# Fitting a nanobody to a Paenibacillus DUF2564 protein

An arginine, with its long stem and positively charged tip, stands on a helix of the target, a DUF2564 family protein from Paenibacillus. Around it lie valines, serines, glutamates and a neighboring loop.

The target sequence, possibly one domain of the protein, is: MTKGEQHQESIKHAEEHAESAIMAAQRAEAMLHDALITSDPQQLRAAQARVTQTQHDIVEARKHMVEFSTMEPFEQQLSSKSEDLHKASVDMVIAKDKSKLPKQVR

The starting nanobody is: EVQLVESGGGLVQAGGSLRLSCAASGSTFNVILTGWYRQAPGKQRVVVASISDDGSTNYSNSVKGRFTISRDNAKNTVYLQMNSLKPEDTAVYYCWLLNNLGLFYWGQGTQVTVSS

Folding the sequences together gives this model.
């Protein structure tokens, strides 16, 4: 296996890791949405925990994209996933803030 | 908000050395991964080096053995020591960081020019 083939396998793994984290973010948002509608304290705590875990997953996926094969984090090959991960990161910050209401905690 | 300010760029002869600095300021945060890109005229940006919160480093093949990334957490500063500089190292160098919330920041860049 050549260096080029190893590099492409690492990129593929980084992309799969990113997609998993993006899907986890979508599930965390849905879980929080349901918890806010029901106003159930146990569901809200579970959603908060899921948002926190998803932030960690996103951080690891972005770290993975940089460490294994990110010739350029904005390269076309990885740029779509990098942009999606950025959006997921912002969404989780917003979700965490929503889960702390009625008072905003600084 | 987080601001990144690069310094230490300039004009240097081939074979020479430069040390770039990147100072981070703004809201309190935990840095997970930080590093440097460079962009030469008419070229795409490329990752040069990175250093993670556990101290692990990664370098592009074009700079391995010549460049060293390090950080000083007390000063929120990351450094790039560039030795044995070549004309192909001429570029704008940008520092960047990824924090524990998954947010990515980058600076305005500092010019490095290596004359033959």

All structures here are computed rather than measured, and each outcome reflects how a structure-predicting model scores the interface. Numbering is sequential along each chain rather than by an antibody scheme. Every substitution is in the nanobody, and each variant is built on and compared with the current lead, initially the starting design.

## I32->V

I32 in CDR1 rests against target V59 and K63. What happens when it loses a methyl group?

Predicted affinity is essentially unchanged, and the lead stays. V32 keeps only target K63, and the pose shifts: the backbone of binder G102 trades hydrogen bonds to target R62 and S89 for one to S82. Gains and losses may cancel.

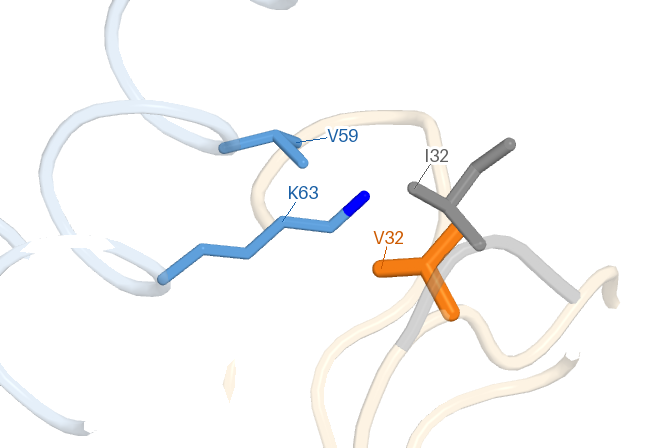
I32->V beside target V59 and K63, with the old side chain gray, the new one orange and the target's residues blue. Here and below, any dashes link polar atoms that lie close in one sampled model; the discussion ignores those that don't recur across predictions.

## S50->Q/L103->I

S50 in CDR2 has no lasting target contact, while L103 in CDR3 lies against target S89. How do a longer polar residue and a leucine isomer fare?

The pair is predicted to diminish binding and is dropped. No reliable pose emerges. Isoleucine branches nearer the backbone and might fit the loop poorly, but either substitution could be responsible.

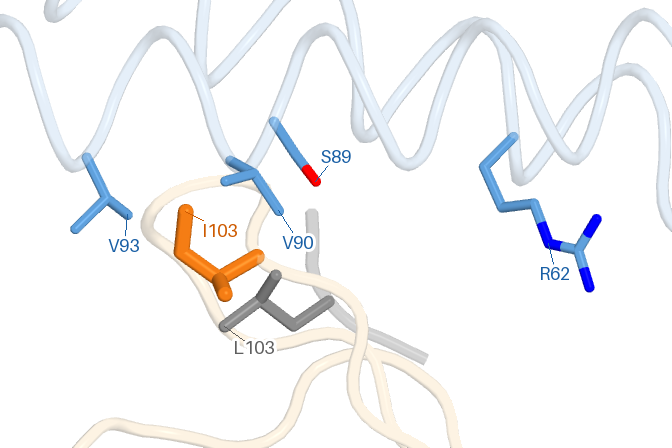
L103->I with target R62, S89, V90 and V93.

## N58->M/L101->M

N58 in CDR2 grazes target E67, and L101 in CDR3 touches target V93. What do two flexible methionines do?

The score hardly moves, so neither is kept. M58 spreads over target V66, E67 and T70, and M101 retains V93, while binder L98 loses target K63. Added contact need not improve a prediction.

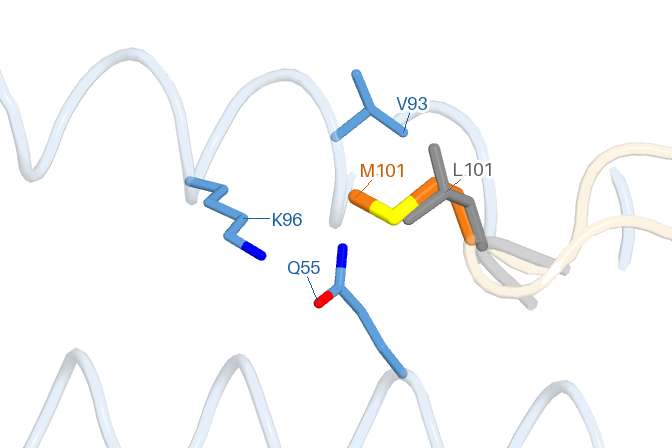
L101->M with target Q55, V93 and K96.

## G102->W/L103->H

The backbone of G102 in CDR3 hydrogen-bonds to target R62 and S89, and L103 also touches that serine. What is the effect of putting rings at both positions?

Predicted affinity decreases sharply, and the variant is discarded. The model cannot place it with confidence. Tryptophan may crowd a backbone that lies close to the target, though histidine could contribute too.

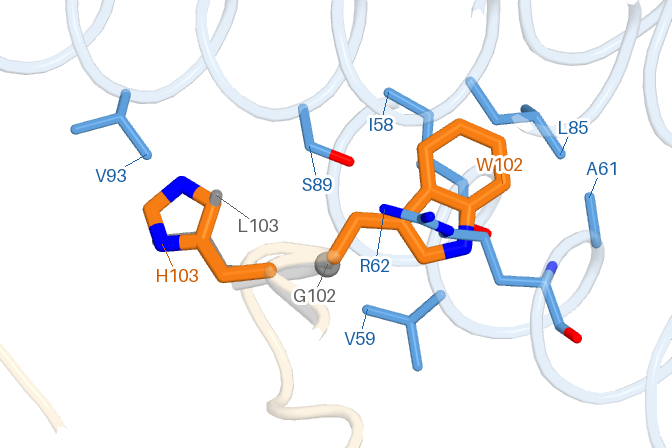
G102->W/L103->H laid onto the lead's pose, near target V59, R62, L85 and S89.

## L103->S/F104->G

L103 contacts target S89, and its CDR3 neighbor F104 only brushes target R62 and F74. How does shrinking both play out?

This variant is inferior by the score and is set aside. Its pose is uncertain. Removing two hydrophobic side chains plausibly leaves less surface to bury, and the new glycine may loosen the loop.

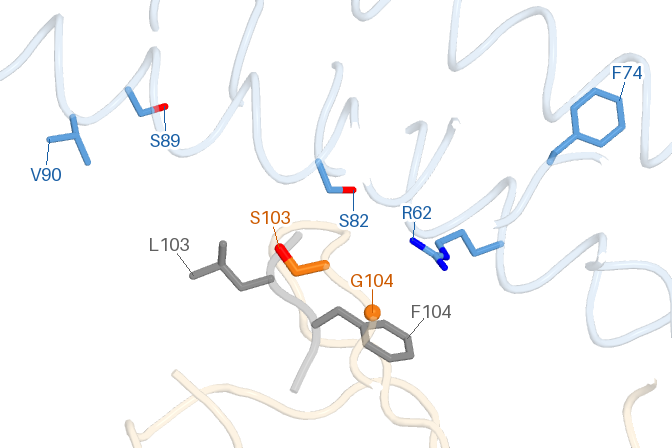
L103->S/F104->G with target R62, F74, S82 and S89.

## S52->A/G102->Y

S52 in CDR2 makes no consistent contact, whereas G102 bonds to target R62 and S89. What follows from removing a hydroxyl at one and adding a phenol ring at the other?

The combination is predicted to diminish binding greatly, so the lead stands. No dependable pose is found. Tyrosine is the likelier cause, as it adds bulk right at the interface.

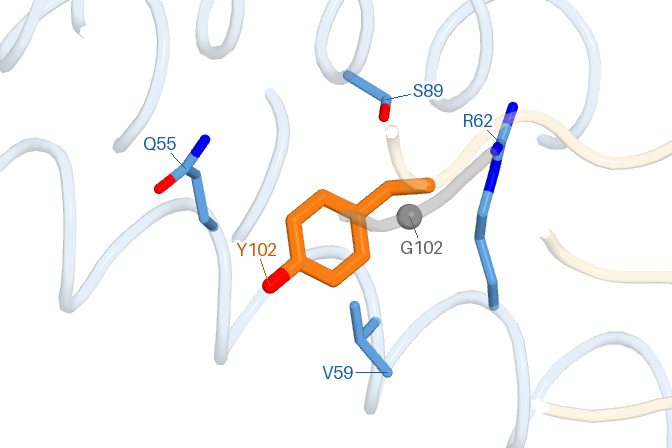
G102->Y with target Q55, V59, R62 and S89.

## I32->L/G102->N

I32 touches target V59 and K63, and G102 bonds to target R62 and S89. How does the interface respond to leucine and a small polar amide?

Predicted affinity decreases steeply, and both are rejected. The binding position is unresolved. Even asparagine may be too large at 102, or the loop may need backbone angles that favor glycine, although L32 is not tested alone.

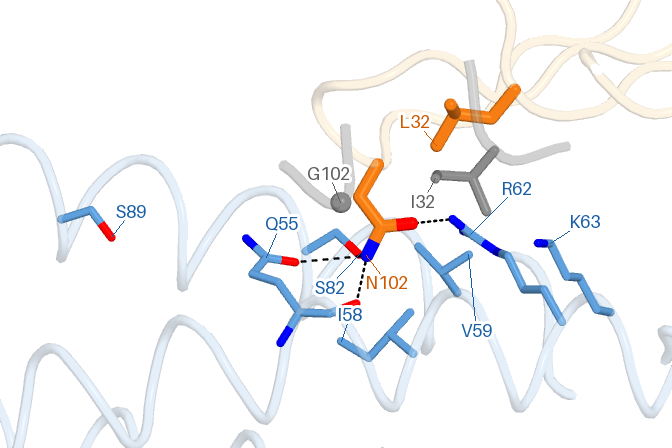
I32->L/G102->N with target V59, R62, K63 and S89.

## S50->E/L103->I

S50 has no regular partner, and L103 meets target S89. What happens when isoleucine at 103 comes with a negative charge at 50?

The result is far inferior by the score and is not retained. Again there is no trustworthy pose. The drop exceeds that of S50->Q/L103->I, suggesting that glutamate suits position 50 less than glutamine does, though no contacts show why.

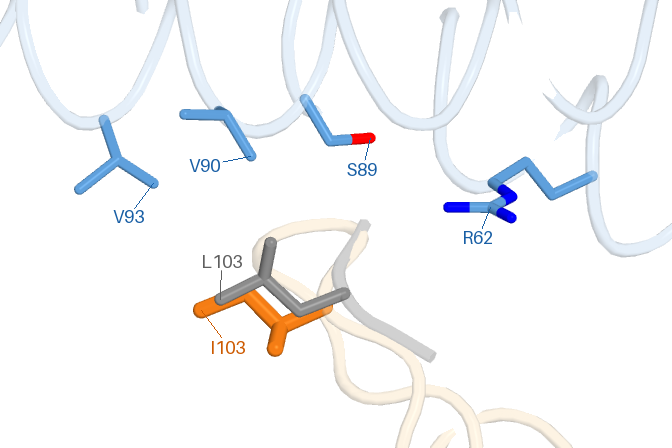
L103->I laid onto the lead's pose, near target R62, S89, V90 and V93.

## S52->R/G102->M

S52 lacks a stable contact, while G102 bonds to target R62 and S89. Where do two long, flexible side chains leave the design?

They are predicted to diminish binding severely and are abandoned. The complex has no convincing arrangement. Aromatic, polar and flexible replacements for G102 all accompany large losses, which points to a need for glycine, although each comes with a second substitution.

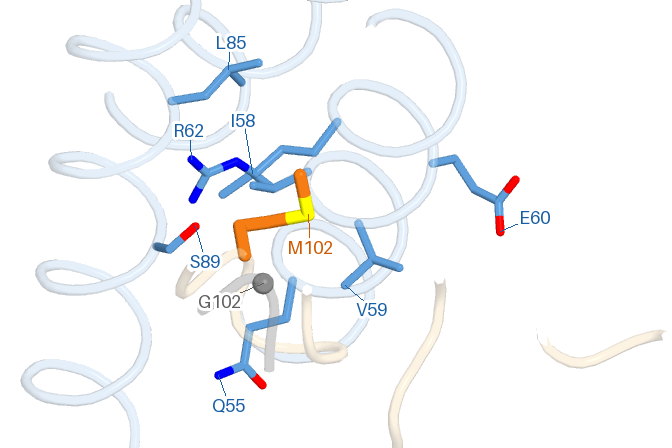
G102->M laid onto the lead's pose, near target I58, V59, R62 and S89.

## S50->Y/W96->K

S50 holds no steady contact, and W96 in CDR3 sits against target V66. What comes of adding a ring at the first and swapping one for lysine at the second?

Predicted affinity decreases, leaving the lead in place. The pose cannot be trusted. A charged lysine is probably a poor partner for valine, but tyrosine at 50 may share the blame.

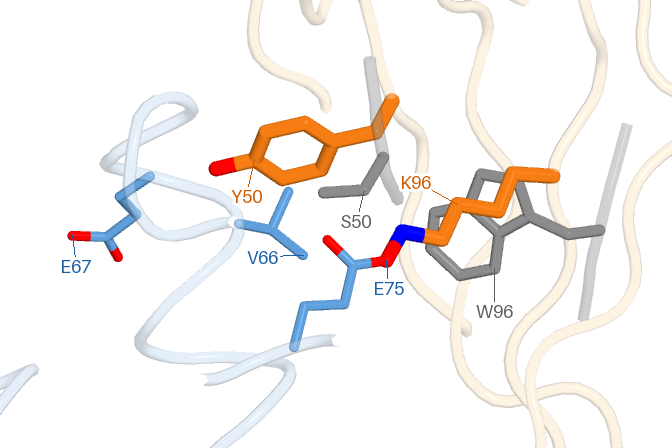
S50->Y/W96->K with target V66, E67 and E75.

## V31->I

V31 in CDR1 has no persistent target contact. What does an extra methyl group do here?

Predicted affinity holds level, and V31 stays. Isoleucine finds no steady partner either, which probably explains the indifference.

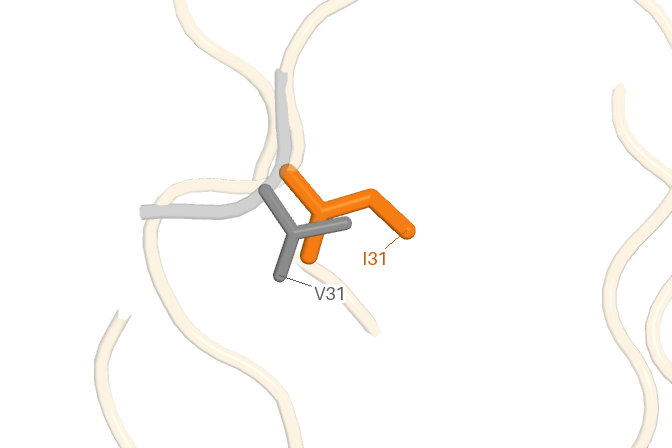
V31->I, with no target residue close enough to be drawn.

## I32->V/L98->I

I32 touches target V59 and K63, while L98 in CDR3 leans on target R62 and K63. How do two modest changes of hydrophobic shape combine?

Predicted affinity increases, and this variant becomes the current lead. V32 keeps target V59 and I98 keeps target R62 as the pose shifts. Binder R45 gains a salt bridge to target E72, and binder W96 reaches target M71. Binder G102 now bonds to target S82 instead of S89, which binder L103 also leaves.

The gain may come from this reseating. Since I32->V alone is neutral, I98 seems to matter, either by itself or together with V32.

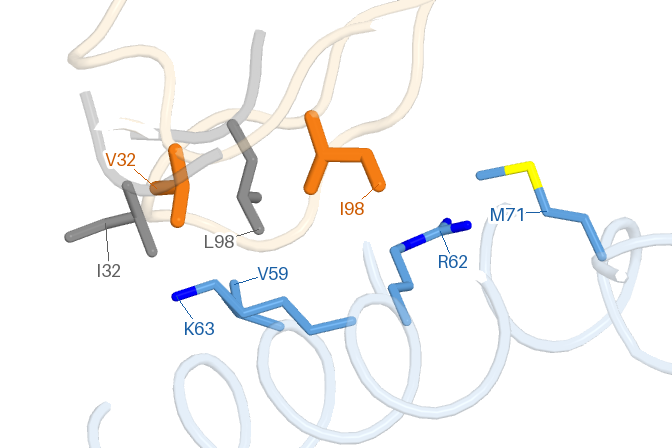
I32->V/L98->I with target V59, R62, K63 and M71.

## F29->G/F104->M

In the current lead, F29 in CDR1 touches target H86, and F104 lies against target R62, M71 and E75. What is the effect of replacing both rings?

The variant is superior by the score and takes over as lead. G29 has no lasting contact, and M104 keeps only target R62. These contacts do not explain the gain, and neither substitution can be credited separately.

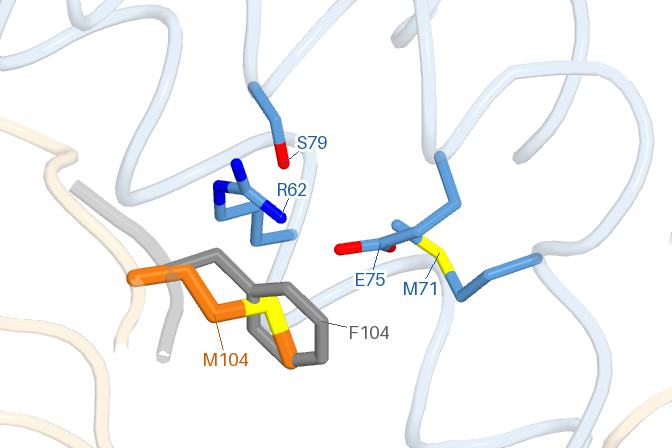
F104->M with target R62, M71, E75 and S79.

## L103->F

L103 now rests on target S82, E83 and H86. How does phenylalanine fare on this stretch of helix?

It is predicted to boost binding greatly and joins the lead. F103 touches the same residues, so the advantage probably lies in fit: a flat ring can cover the small serine and lie against histidine and the stem of glutamate.

Elsewhere, framework residues Y37 and R45 gain packing with target M71 and E72, respectively. Binder L33, N58 and L101 lose their contacts with target V66, E67 and Q55.

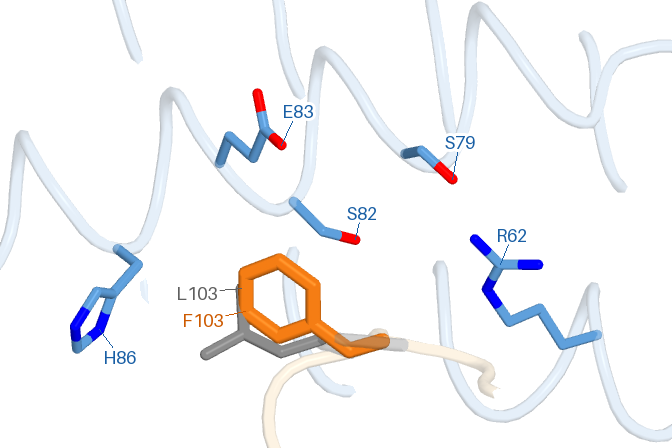
L103->F with target R62, S79, S82, E83 and H86.

## L33->D/F103->L

L33 in CDR1 only skims target K63 and V66, while F103 covers target S82, E83 and H86. What results from an acid near the lysine and leucine at 103?

Predicted affinity decreases, and the lead is unchanged. D33 touches target K63 without forming a salt bridge. L103 contacts target S79 and S82, losing E83 and H86, and binder R45 stops packing against target E72. Reversing L103->F probably costs something, and the share of D33 is unknown.

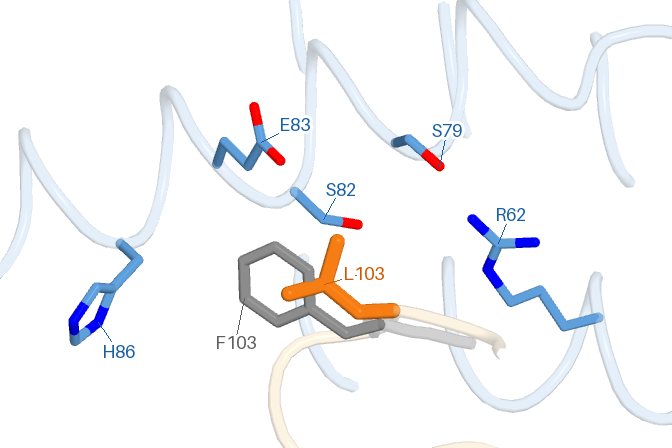
F103->L with target R62, S79, S82, E83 and H86.

## I98->L/F103->L

I98 contacts target R62, and F103 contacts target S82, E83 and H86. What happens with leucine at both positions?

The pair is far inferior by the score and is not adopted. L98 touches target V59 as well as R62, and L103 keeps the ring's partners. However, the pose shifts, and binder V47 loses its backbone hydrogen bond to target S69. The larger drop than with L33->D/F103->L suggests that isoleucine at 98 helps seat the nanobody, though that comparison does not isolate it.

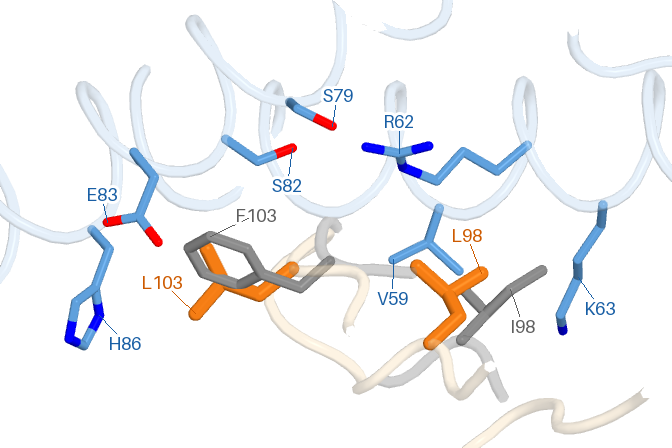
I98->L/F103->L with target V59, R62, S82, E83 and H86.

## What this target wants from a binder

The best design carries F29->G/I32->V/L98->I/L103->F/F104->M. It is far superior to the start by the score, and its interface is predicted with confidence.

Its sequence is: EVQLVESGGGLVQAGGSLRLSCAASGSTGNVVLTGWYRQAPGKQRVVVASISDDGSTNYSNSVKGRFTISRDNAKNTVYLQMNSLKPEDTAVYYCWLINNLGFMYWGQGTQVTVSS

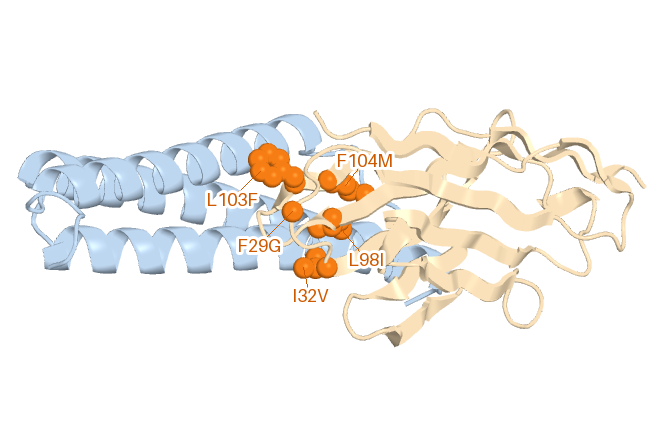
The whole final complex, with the target pale blue, the nanobody pale orange and side chains that differ from the start as orange spheres.

The predictions favor a CDR3 that fits closely around target R62. Binder I98 and M104 supply hydrophobic packing against this arginine, while the backbone of G102 hydrogen-bonds to it and to target S82. The clearest preference is for phenylalanine at binder position 103, over target S82, E83 and H86.

Hydrophobic residues extend the modelled interface, with binder V32 on target V59 and K63, and binder W96 on target V66. The framework grips the target's loop: binder Y37 meets M71, positively charged binder R45 pairs with E72, and binder V47 packs against V66, S69 and M71 while hydrogen-bonding to S69 through the backbone. Binder W106 rests on target E75. These framework positions are never varied, so their preferences remain untested.

The predictions argue against replacing binder G102 or returning F103 to leucine. More tentatively, they disfavor isoleucine, serine or histidine at 103, leucine at 98, lysine at 96 and larger residues at 50, all seen only in paired substitutions. Overall, they favor side-chain shapes that seat CDR3 and the framework together over simply adding contacts.